The target was the leucine-responsive regulatory protein.

Target sequence: MSTKTRALDNQDRRILRALQKNARVSNAELAEQVGMSTTACWNRTRQLESEGYIRGYVALLDQQKLGLADIVLLEVTLDRHDDDALARFGAELATLTEVLEAYLVSGDYDYLVKVAVDGTAGYERFLREKLYKIAGIRHSRSMFALRCMKSIPSVQI

Starting minibinder sequence: MRRRRYDYVFIFEYGGNRATVRISSDGALIIEMDFGADPSREEFIEEFIPKLEDFIREVKRARR

Predicted structure:
């Protein structure tokens, strides 16, 4: 495996920006949008994928229409703070479908977790059937988000 | 931190575990859990959940 410090050029950035707006665009349309030949655009896009700049393509889902409109922010403190206990808890969190994001954080608690559920009843089931089945929780604080002011699916370049 | 007032408070304790539920007049919800004795934890959760439901329902009824 070769180590590369390749910097993105302007055409690479145009491809990335275009795909962030619409990844279902045909290669011909993409090439036109970024000002390249179709062959060059195809090769550049493939290279961005193979080099890991593009990690993949996913659909953005509407949480309200799916009945998962409620976001709960969860602060968790564990009984033990050794590396094994922290890693084990994080690994268990990562298996839970309701968990959108989970961060081991510095500060007065150990994990910050973002959960999507269907109302308080959905969160109640998540607590009973999932979260509190995980060993090692000493303290938790759950705060229902009142409104999402900004949420983006990926970094913007 | 003291910007939102939490007028509705419910505290449930069982077997050395404690849950504190706070609801503001505009419906913001905070649930805090403190766990102590391990053998009673599962029973604590099973007892707490129905009481949480009751509390939320009572607060909805009491709010203007």
């Amino acid at each position: 495996m070769s180590t590369k410090t390749r910097a993105l050029d302007n055409q690479d950035r145009r491809i990335l920006r275009a795909l962030q707006k619409n990844a279902r665009v045909s290669n011909a349309e993409l090439a036109e949008q970024v000002g390249m030949s179709t062959t060059a655009c195809w090769n550049r896009t493939r290279q961005l994928e193979s080099e890991g700049y593009i990690r993949g393509y996913v659909a953005l889902l509407d949480q309200q229409k799916l009945g998962l409109a409620d976001i709960v922010l969860l602060e968790v403190t564990l009984d033990r703070h050794d590396d094994d206990a922290l890693a084990r808890f994080g690994a268990e969190l990562a298996t839970l479908t309701e968990v959108l994001e989970a961060y081991l954080v510095s500060g007065d608690y150990d994990y910050l977790v973002k959960v999507a559920v269907d109302g308080t009843a959905g969160y109640e089931r998540f607590l009973r059937e999932k979260l509190y089945k995980i060993a090692g929780i000493r303290h938790s604080r759950s705060m229902f988000a009142l409104r999402c002011m900004k949420s983006i699916p990926s970094v913007q370049i | 931190m003291r910007r939102r007032r939490y007028d509705y408070v419910f505290i449930f304790e069982y077997g050395g575990n404690r849950a504190t539920v706070r609801i503001s007049s505009d419906g913001a919800l905070i649930i805090e859990m403190d766990f102590g004795a391990d053998p009673s934890r599962e029973e604590f959760i099973e007892e707490f959940i129905p009481k949480l439901e009751d509390f939320i329902r009572e607060v909805k009824r009491a709010r203007r």

All structures were computed, and every effect reported here rests on an assessment of the modelled interface rather than on a measurement.

With E32Y, F35V and I56V in place, the binder was predicted to fall far short of the starting design, which remained the current lead. In the lead, binder Glu32 formed a salt bridge with target Arg141, Phe35 lay against target Tyr132, Ile137 and Arg138, and Ile56 met target Thr120. The mutant could not be placed reliably, so the cost of removing a charge could not be separated from that of shrinking two hydrophobic side chains.

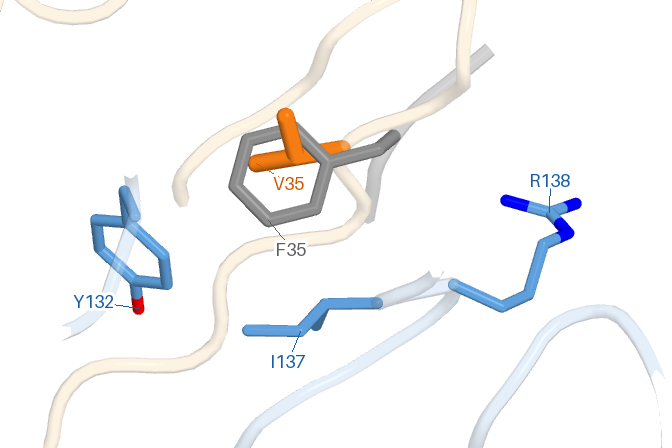
F35V laid onto the earlier design's pose by target Tyr132, Ile137 and Arg138, with the old side chain gray, the new one orange and target residues blue. Each close-up shows one of several predicted models, with close polar atoms joined by dashes; the text counts only contacts that most of the models share.

For L29I, I31L and M33W, the predicted outcome was much looser binding than the current lead's. All three positions lay on the binder's third strand, which paired with the target backbone at Phe144, Ser142 and Ser140, respectively. No dependable model of the complex emerged, though the bulky tryptophan may have crowded the site beside target Tyr132.

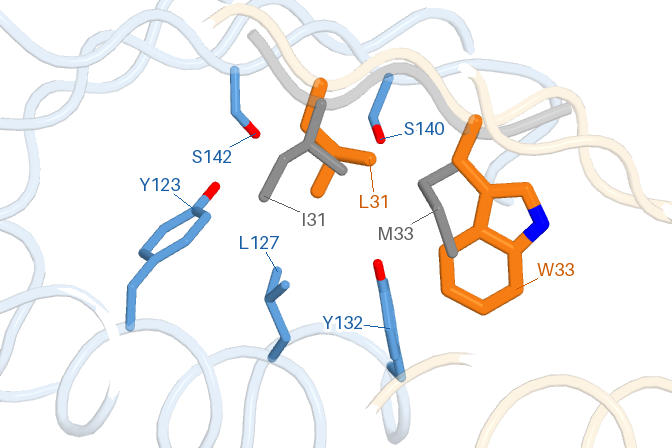
M33W and I31L near target Tyr123, Tyr132, Ser140 and Ser142.

I31V, M33S and I45E together were expected to render the binder far less potent at binding. In the lead, Ile31 rested on target Tyr123, while Met33 and Ile45, the latter on the binder's first helix, both touched target Tyr132. The mutant's position was uncertain; smaller or polar side chains plausibly left these aromatic rings poorly covered.

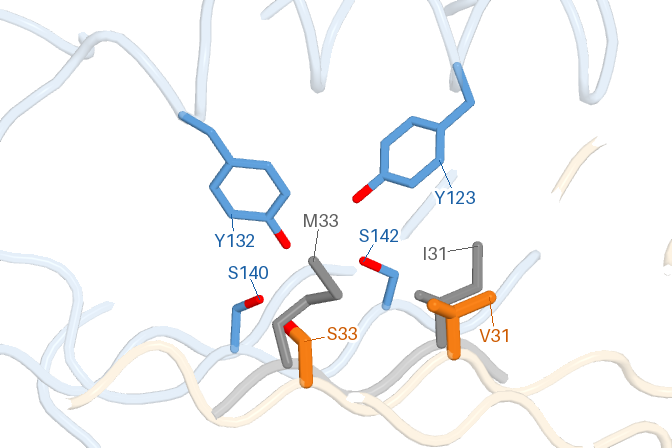
I31V and M33S laid onto the earlier design's pose, with target Tyr123 and Tyr132.

Carrying E32Q, M33T and I45D, the binder appeared in the model to underperform the current lead by a wide margin. Again no binding mode was credible. The replacements removed the charge facing target Arg141 and made two hydrophobic neighbours of target Tyr132 polar, and any of these could have contributed.

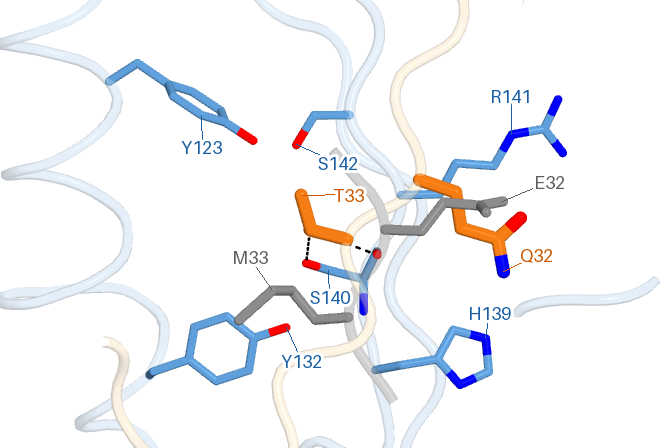
M33T and E32Q beside target Tyr132, His139 and Arg141.

The M33F, F35H mutant was computed to bind much more loosely than the current lead, and it shifted on the target. Binder Phe33 met target Leu127 instead of Tyr132, while His35 stayed on target Arg138 but lacked the old contacts with Tyr132 and Ile137. New contacts elsewhere, including binder Pro39 on target Tyr132, evidently did not compensate.

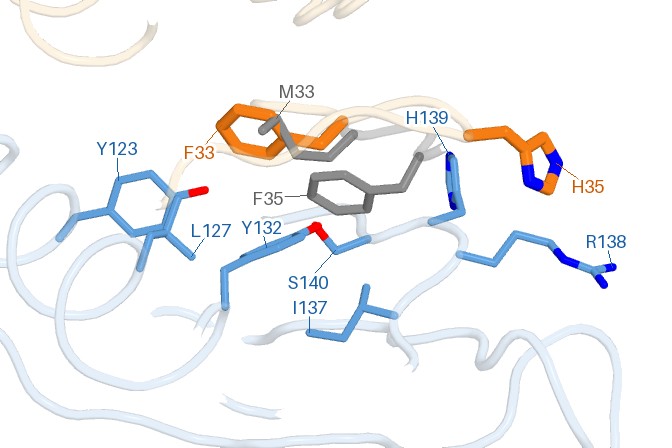
M33F and M33's neighbouring replacement F35H among target Leu127, Tyr132, Ile137 and Arg138.

M33E with F35M was predicted to make the binder less potent than the current lead. Binder Glu33 still lay against target Tyr132 and added hydrogen bonds to it and to Ser140. Met35 kept a backbone bond to target Arg138 but none of the phenylalanine's packing. The new polar bonds probably could not repay the loss of the ring and the cost of partly burying a charge.

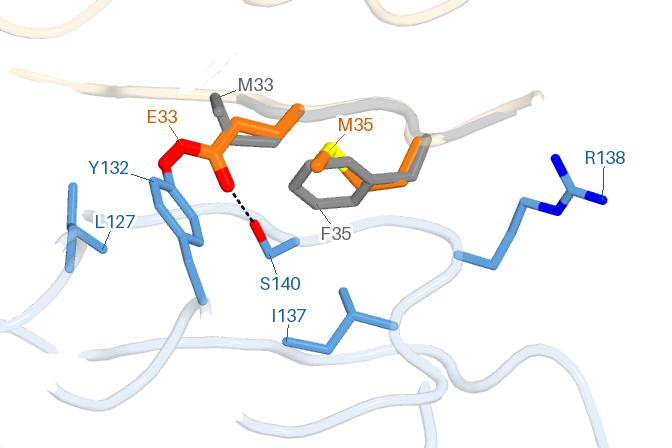
M33E and F35M with target Tyr132, Ile137, Arg138 and Ser140.

With A28W and L29I introduced, predicted binding fell below that of the current lead. Binder Trp28 touched target Leu146, as alanine had. Ile29 still met target Phe144 but lost the backbone hydrogen bond to it, suggesting that the added bulk or the β-branched side chain loosened this end of the strand pairing.

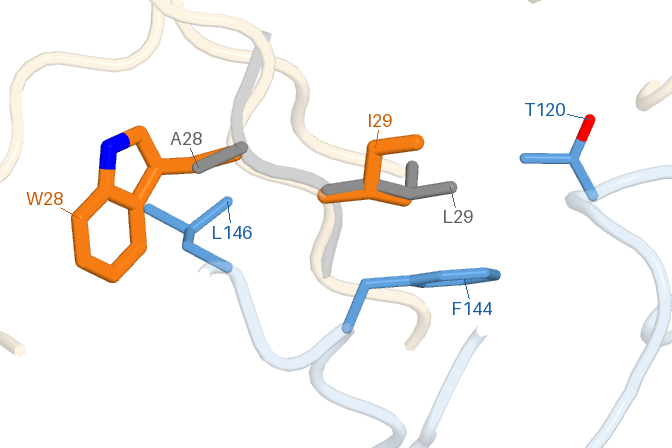
L29I and A28W near target Phe144 and Leu146.

For R2N, L29M and I56L, the computed outcome was tighter binding than the current lead's, and all three were carried forward. Binder position 2, in a loop, had no lasting target contact either way. Met29 preserved the packing and backbone bond with target Phe144, and Leu56 stayed on target Thr120. Binder Ile31 now also reached target Phe144, while Glu46 gained a salt bridge and Ile49 a packing contact with target Arg128. The new hydrophobic shapes may have seated strand and helix better, although no replacement was tested alone.

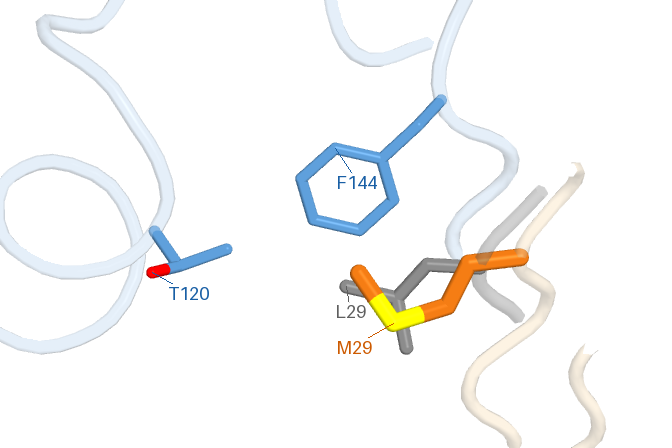
L29M beside target Thr120 and Phe144.

R4Y and F35E were expected to leave the binder less potent than the current lead. Binder Arg4, in a loop, had only grazed target Leu146, and Tyr4 made no persistent contact. Glu35 retained target Tyr132 and the backbone bond to Arg138 but stopped packing against Ile137 and Arg138. A carboxylate seemed a poor substitute for a ring here, despite the nearby arginine.

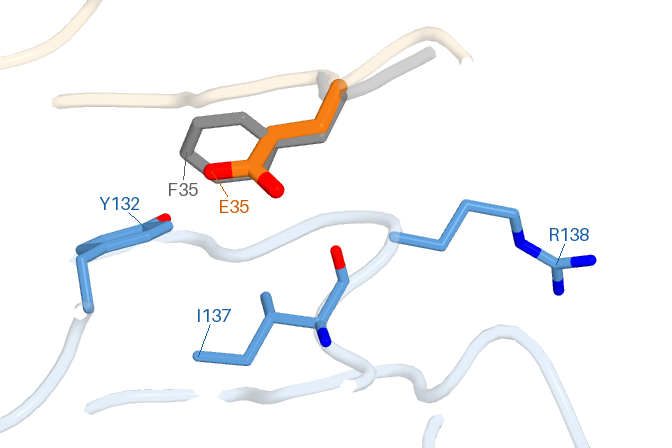
F35E with target Tyr132, Ile137 and Arg138.

With I30N, F35I and I49Q in place, the modelled binder greatly underperformed the current lead. Its strand slid along the target by two residues: binder positions 31, 33 and 35 now paired with target Phe144, Ser142 and Ser140, and Met29 lost its partner. Asn30 left target Arg141, and Gln49 traded packing on target Glu124 and Arg128 for hydrogen bonds to Thr120 and Ala121. The original side chains had presumably helped fix the register.

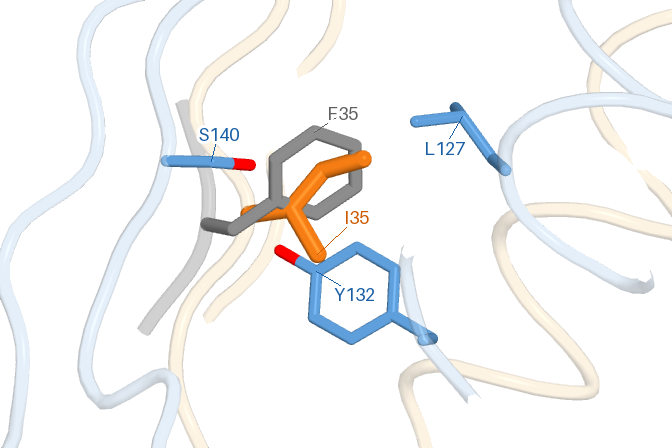
F35I near target Leu127, Tyr132 and Ser140, with the old binder laid onto the new pose.

The M29L, I31L, I49R mutant was predicted to bind more loosely than the current lead. Binder Leu29 kept the contacts of methionine, but Leu31 held only its backbone bond, losing target Tyr123 and Phe144. Arg49 placed a positive charge beside target Arg128, and binder Glu46 lost its salt bridge to that residue. Poorer packing and repulsion were both plausible causes.

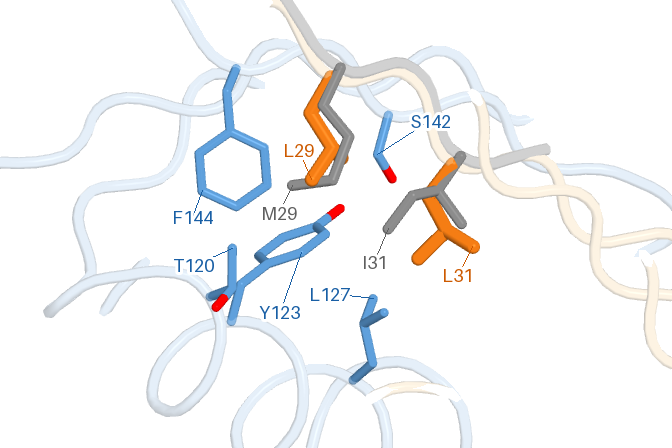
I31L and M29L with target Tyr123, Ser142 and Phe144.

E32D with L52F was computed to render the binder more potent than the current lead, and this mutant took its place. The shorter Asp32 kept the salt bridge to target Arg141 and also touched His139. Phe52, on the helix, lay against target Glu124 as leucine had. Binder Arg41 gained packing on target Tyr132 and Ile137, although Ile31 lost target Phe144 and Arg22 came near the like-charged target Arg141. A snugger fit was a possible explanation, but neither replacement could be credited separately.

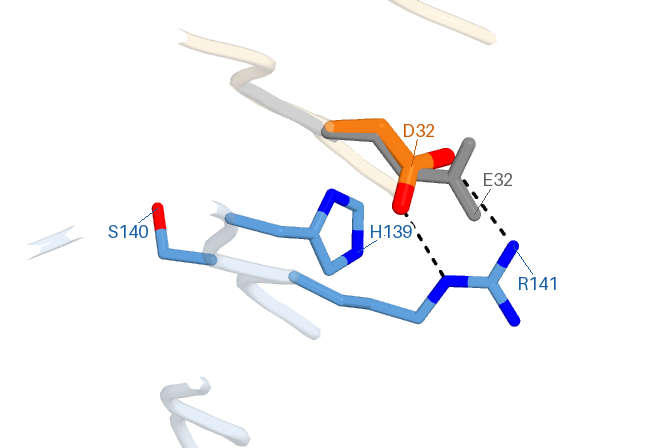
E32D beside target His139, Ser140 and Arg141.

Given R4F, M33N and F35V, the binder was predicted to trail the current lead considerably. Binder Phe4 formed no stable contact, and Val35 kept the same partners as phenylalanine. Asn33 maintained its backbone bonds but no longer touched target Tyr132, and binder Glu46 lost its salt bridge to target Arg128. Strand pairing alone therefore seemed insufficient without the surrounding side-chain contacts.

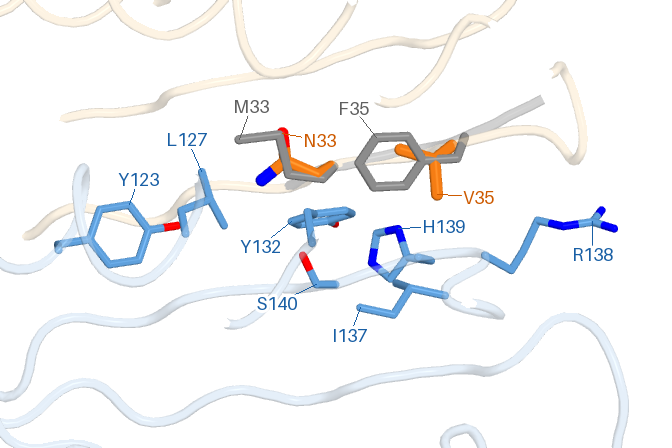
M33N and F35V with target Tyr132, Ile137, Arg138 and Ser140.

For I31Y, D34E and A37D, the expected outcome was far looser binding than the current lead's. Binder Tyr31 added contacts, including a hydrogen bond to target Glu124. Asp37, in a loop, formed a salt bridge with target Arg138 but approached the like-charged Asp79. Binder Glu34 and Met33 both lost hydrogen bonds to target His139, and Arg41 lost its packing on target Tyr132 and Ile137. The longer side chains may have disturbed the fit along the strand.

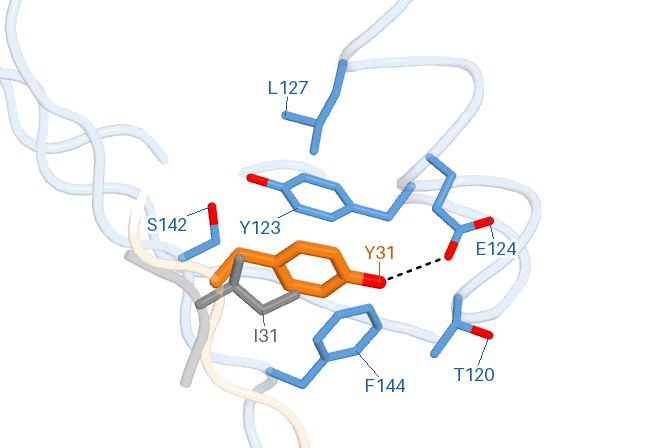
I31Y among target Tyr123, Glu124, Ser142 and Phe144.

D32W and D34N were predicted to lower the binder's potency relative to the current lead. Binder Asn34 still hydrogen-bonded to target His139, though Met33 no longer did. Trp32 lay against target Arg141 but could not form the salt bridge, consistent with a preference for an acid at this position.

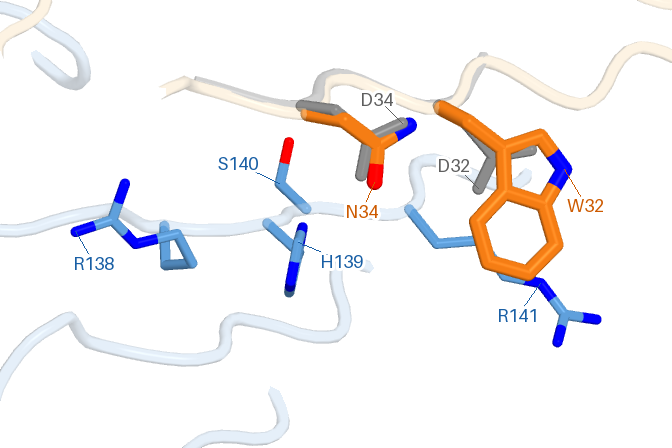
D32W and D34N beside target His139 and Arg141.

With I31Y and I45Y in place, the binder was computed to fall well behind the current lead. Binder Ile31 had contacted target Tyr123, and Ile45 had fitted against target Leu127, Arg128 and Tyr132. The mutant yielded no trustworthy arrangement; two tyrosines may have been too large or too polar for these sites.

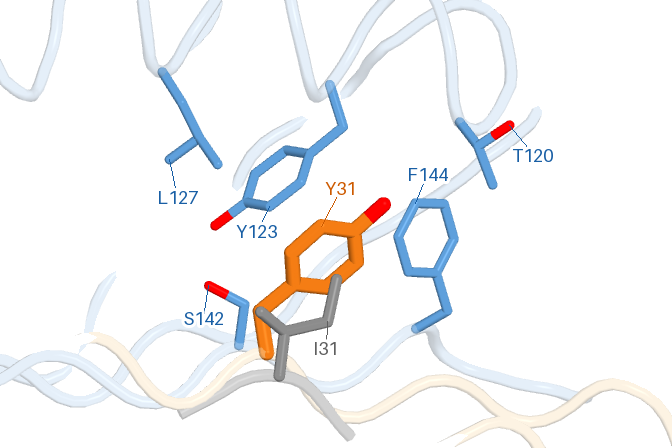
I31Y near target Tyr123, Leu127 and Phe144.

The I30H, M33S mutant was predicted to bind much more loosely than the current lead. Binder His30 touched target Met143 in place of Arg141. Ser33 kept its backbone bonds and its contact with target Tyr132, even adding a hydrogen bond to it, but binder Phe35 lost packing on target Arg138 and Arg41 on target Ile137. These modest changes did not fully explain so large a decline.

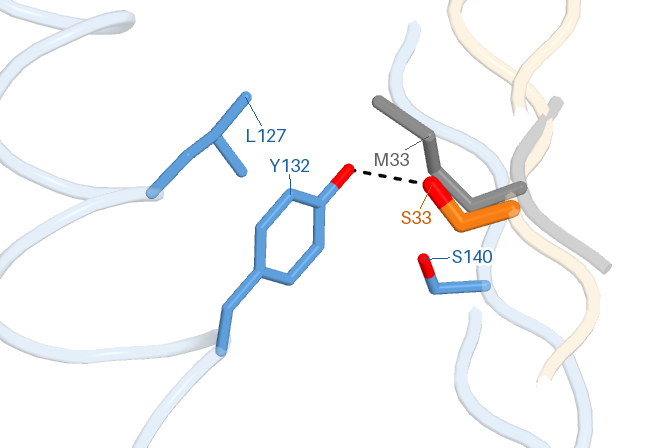
M33S with target Leu127, Tyr132 and Ser140.

The best design overall carried R2N, L29M, E32D, L52F and I56L. It was predicted to bind far better than the starting design, and its interface was modelled with confidence.

Final sequence: MNRRRYDYVFIFEYGGNRATVRISSDGAMIIDMDFGADPSREEFIEEFIPKFEDFLREVKRARR

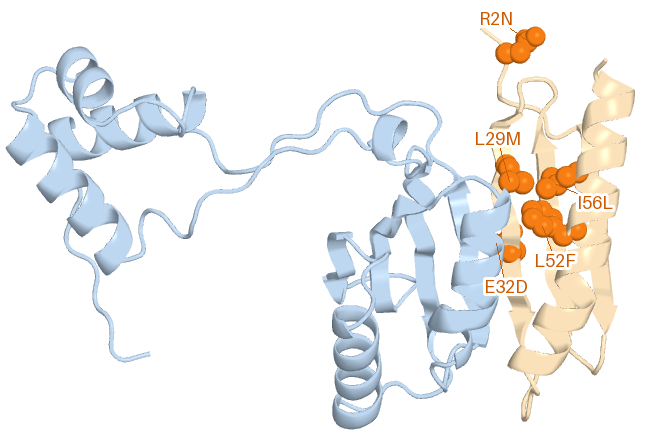
The final complex, with the target pale blue, the binder pale orange and side chains that differ from the start as orange spheres.

The predictions favored a binder strand paired in register with target Arg138 to Phe144 through positions 29, 31, 33 and 35. They favored hydrophobic side chains there: Met29 on target Phe144, Ile31 on Tyr123, Met33 on Tyr132, and Phe35 on Tyr132, Ile137 and Arg138. Between these, short acids suited the target, with Asp32 facing Arg141 and Asp34 facing His139. On the binder helix, the preferred design used Ile45, Ile49, Phe52 and Leu56 to cover the target helix from Tyr132 to Thr120, flanked by salt bridges from binder Arg41, Glu42 and Glu46 to target Asp79, Lys133 and Arg128, respectively.

Because replacements always came in groups, these preferences remained inferences. The predictions disfavored every mutant that altered binder position 31, 33, 35 or 45, removed the acid at 32, or put a polar or positive residue at 49. Extra hydrogen bonds did not rescue mutants that gave up hydrophobic packing or strand register.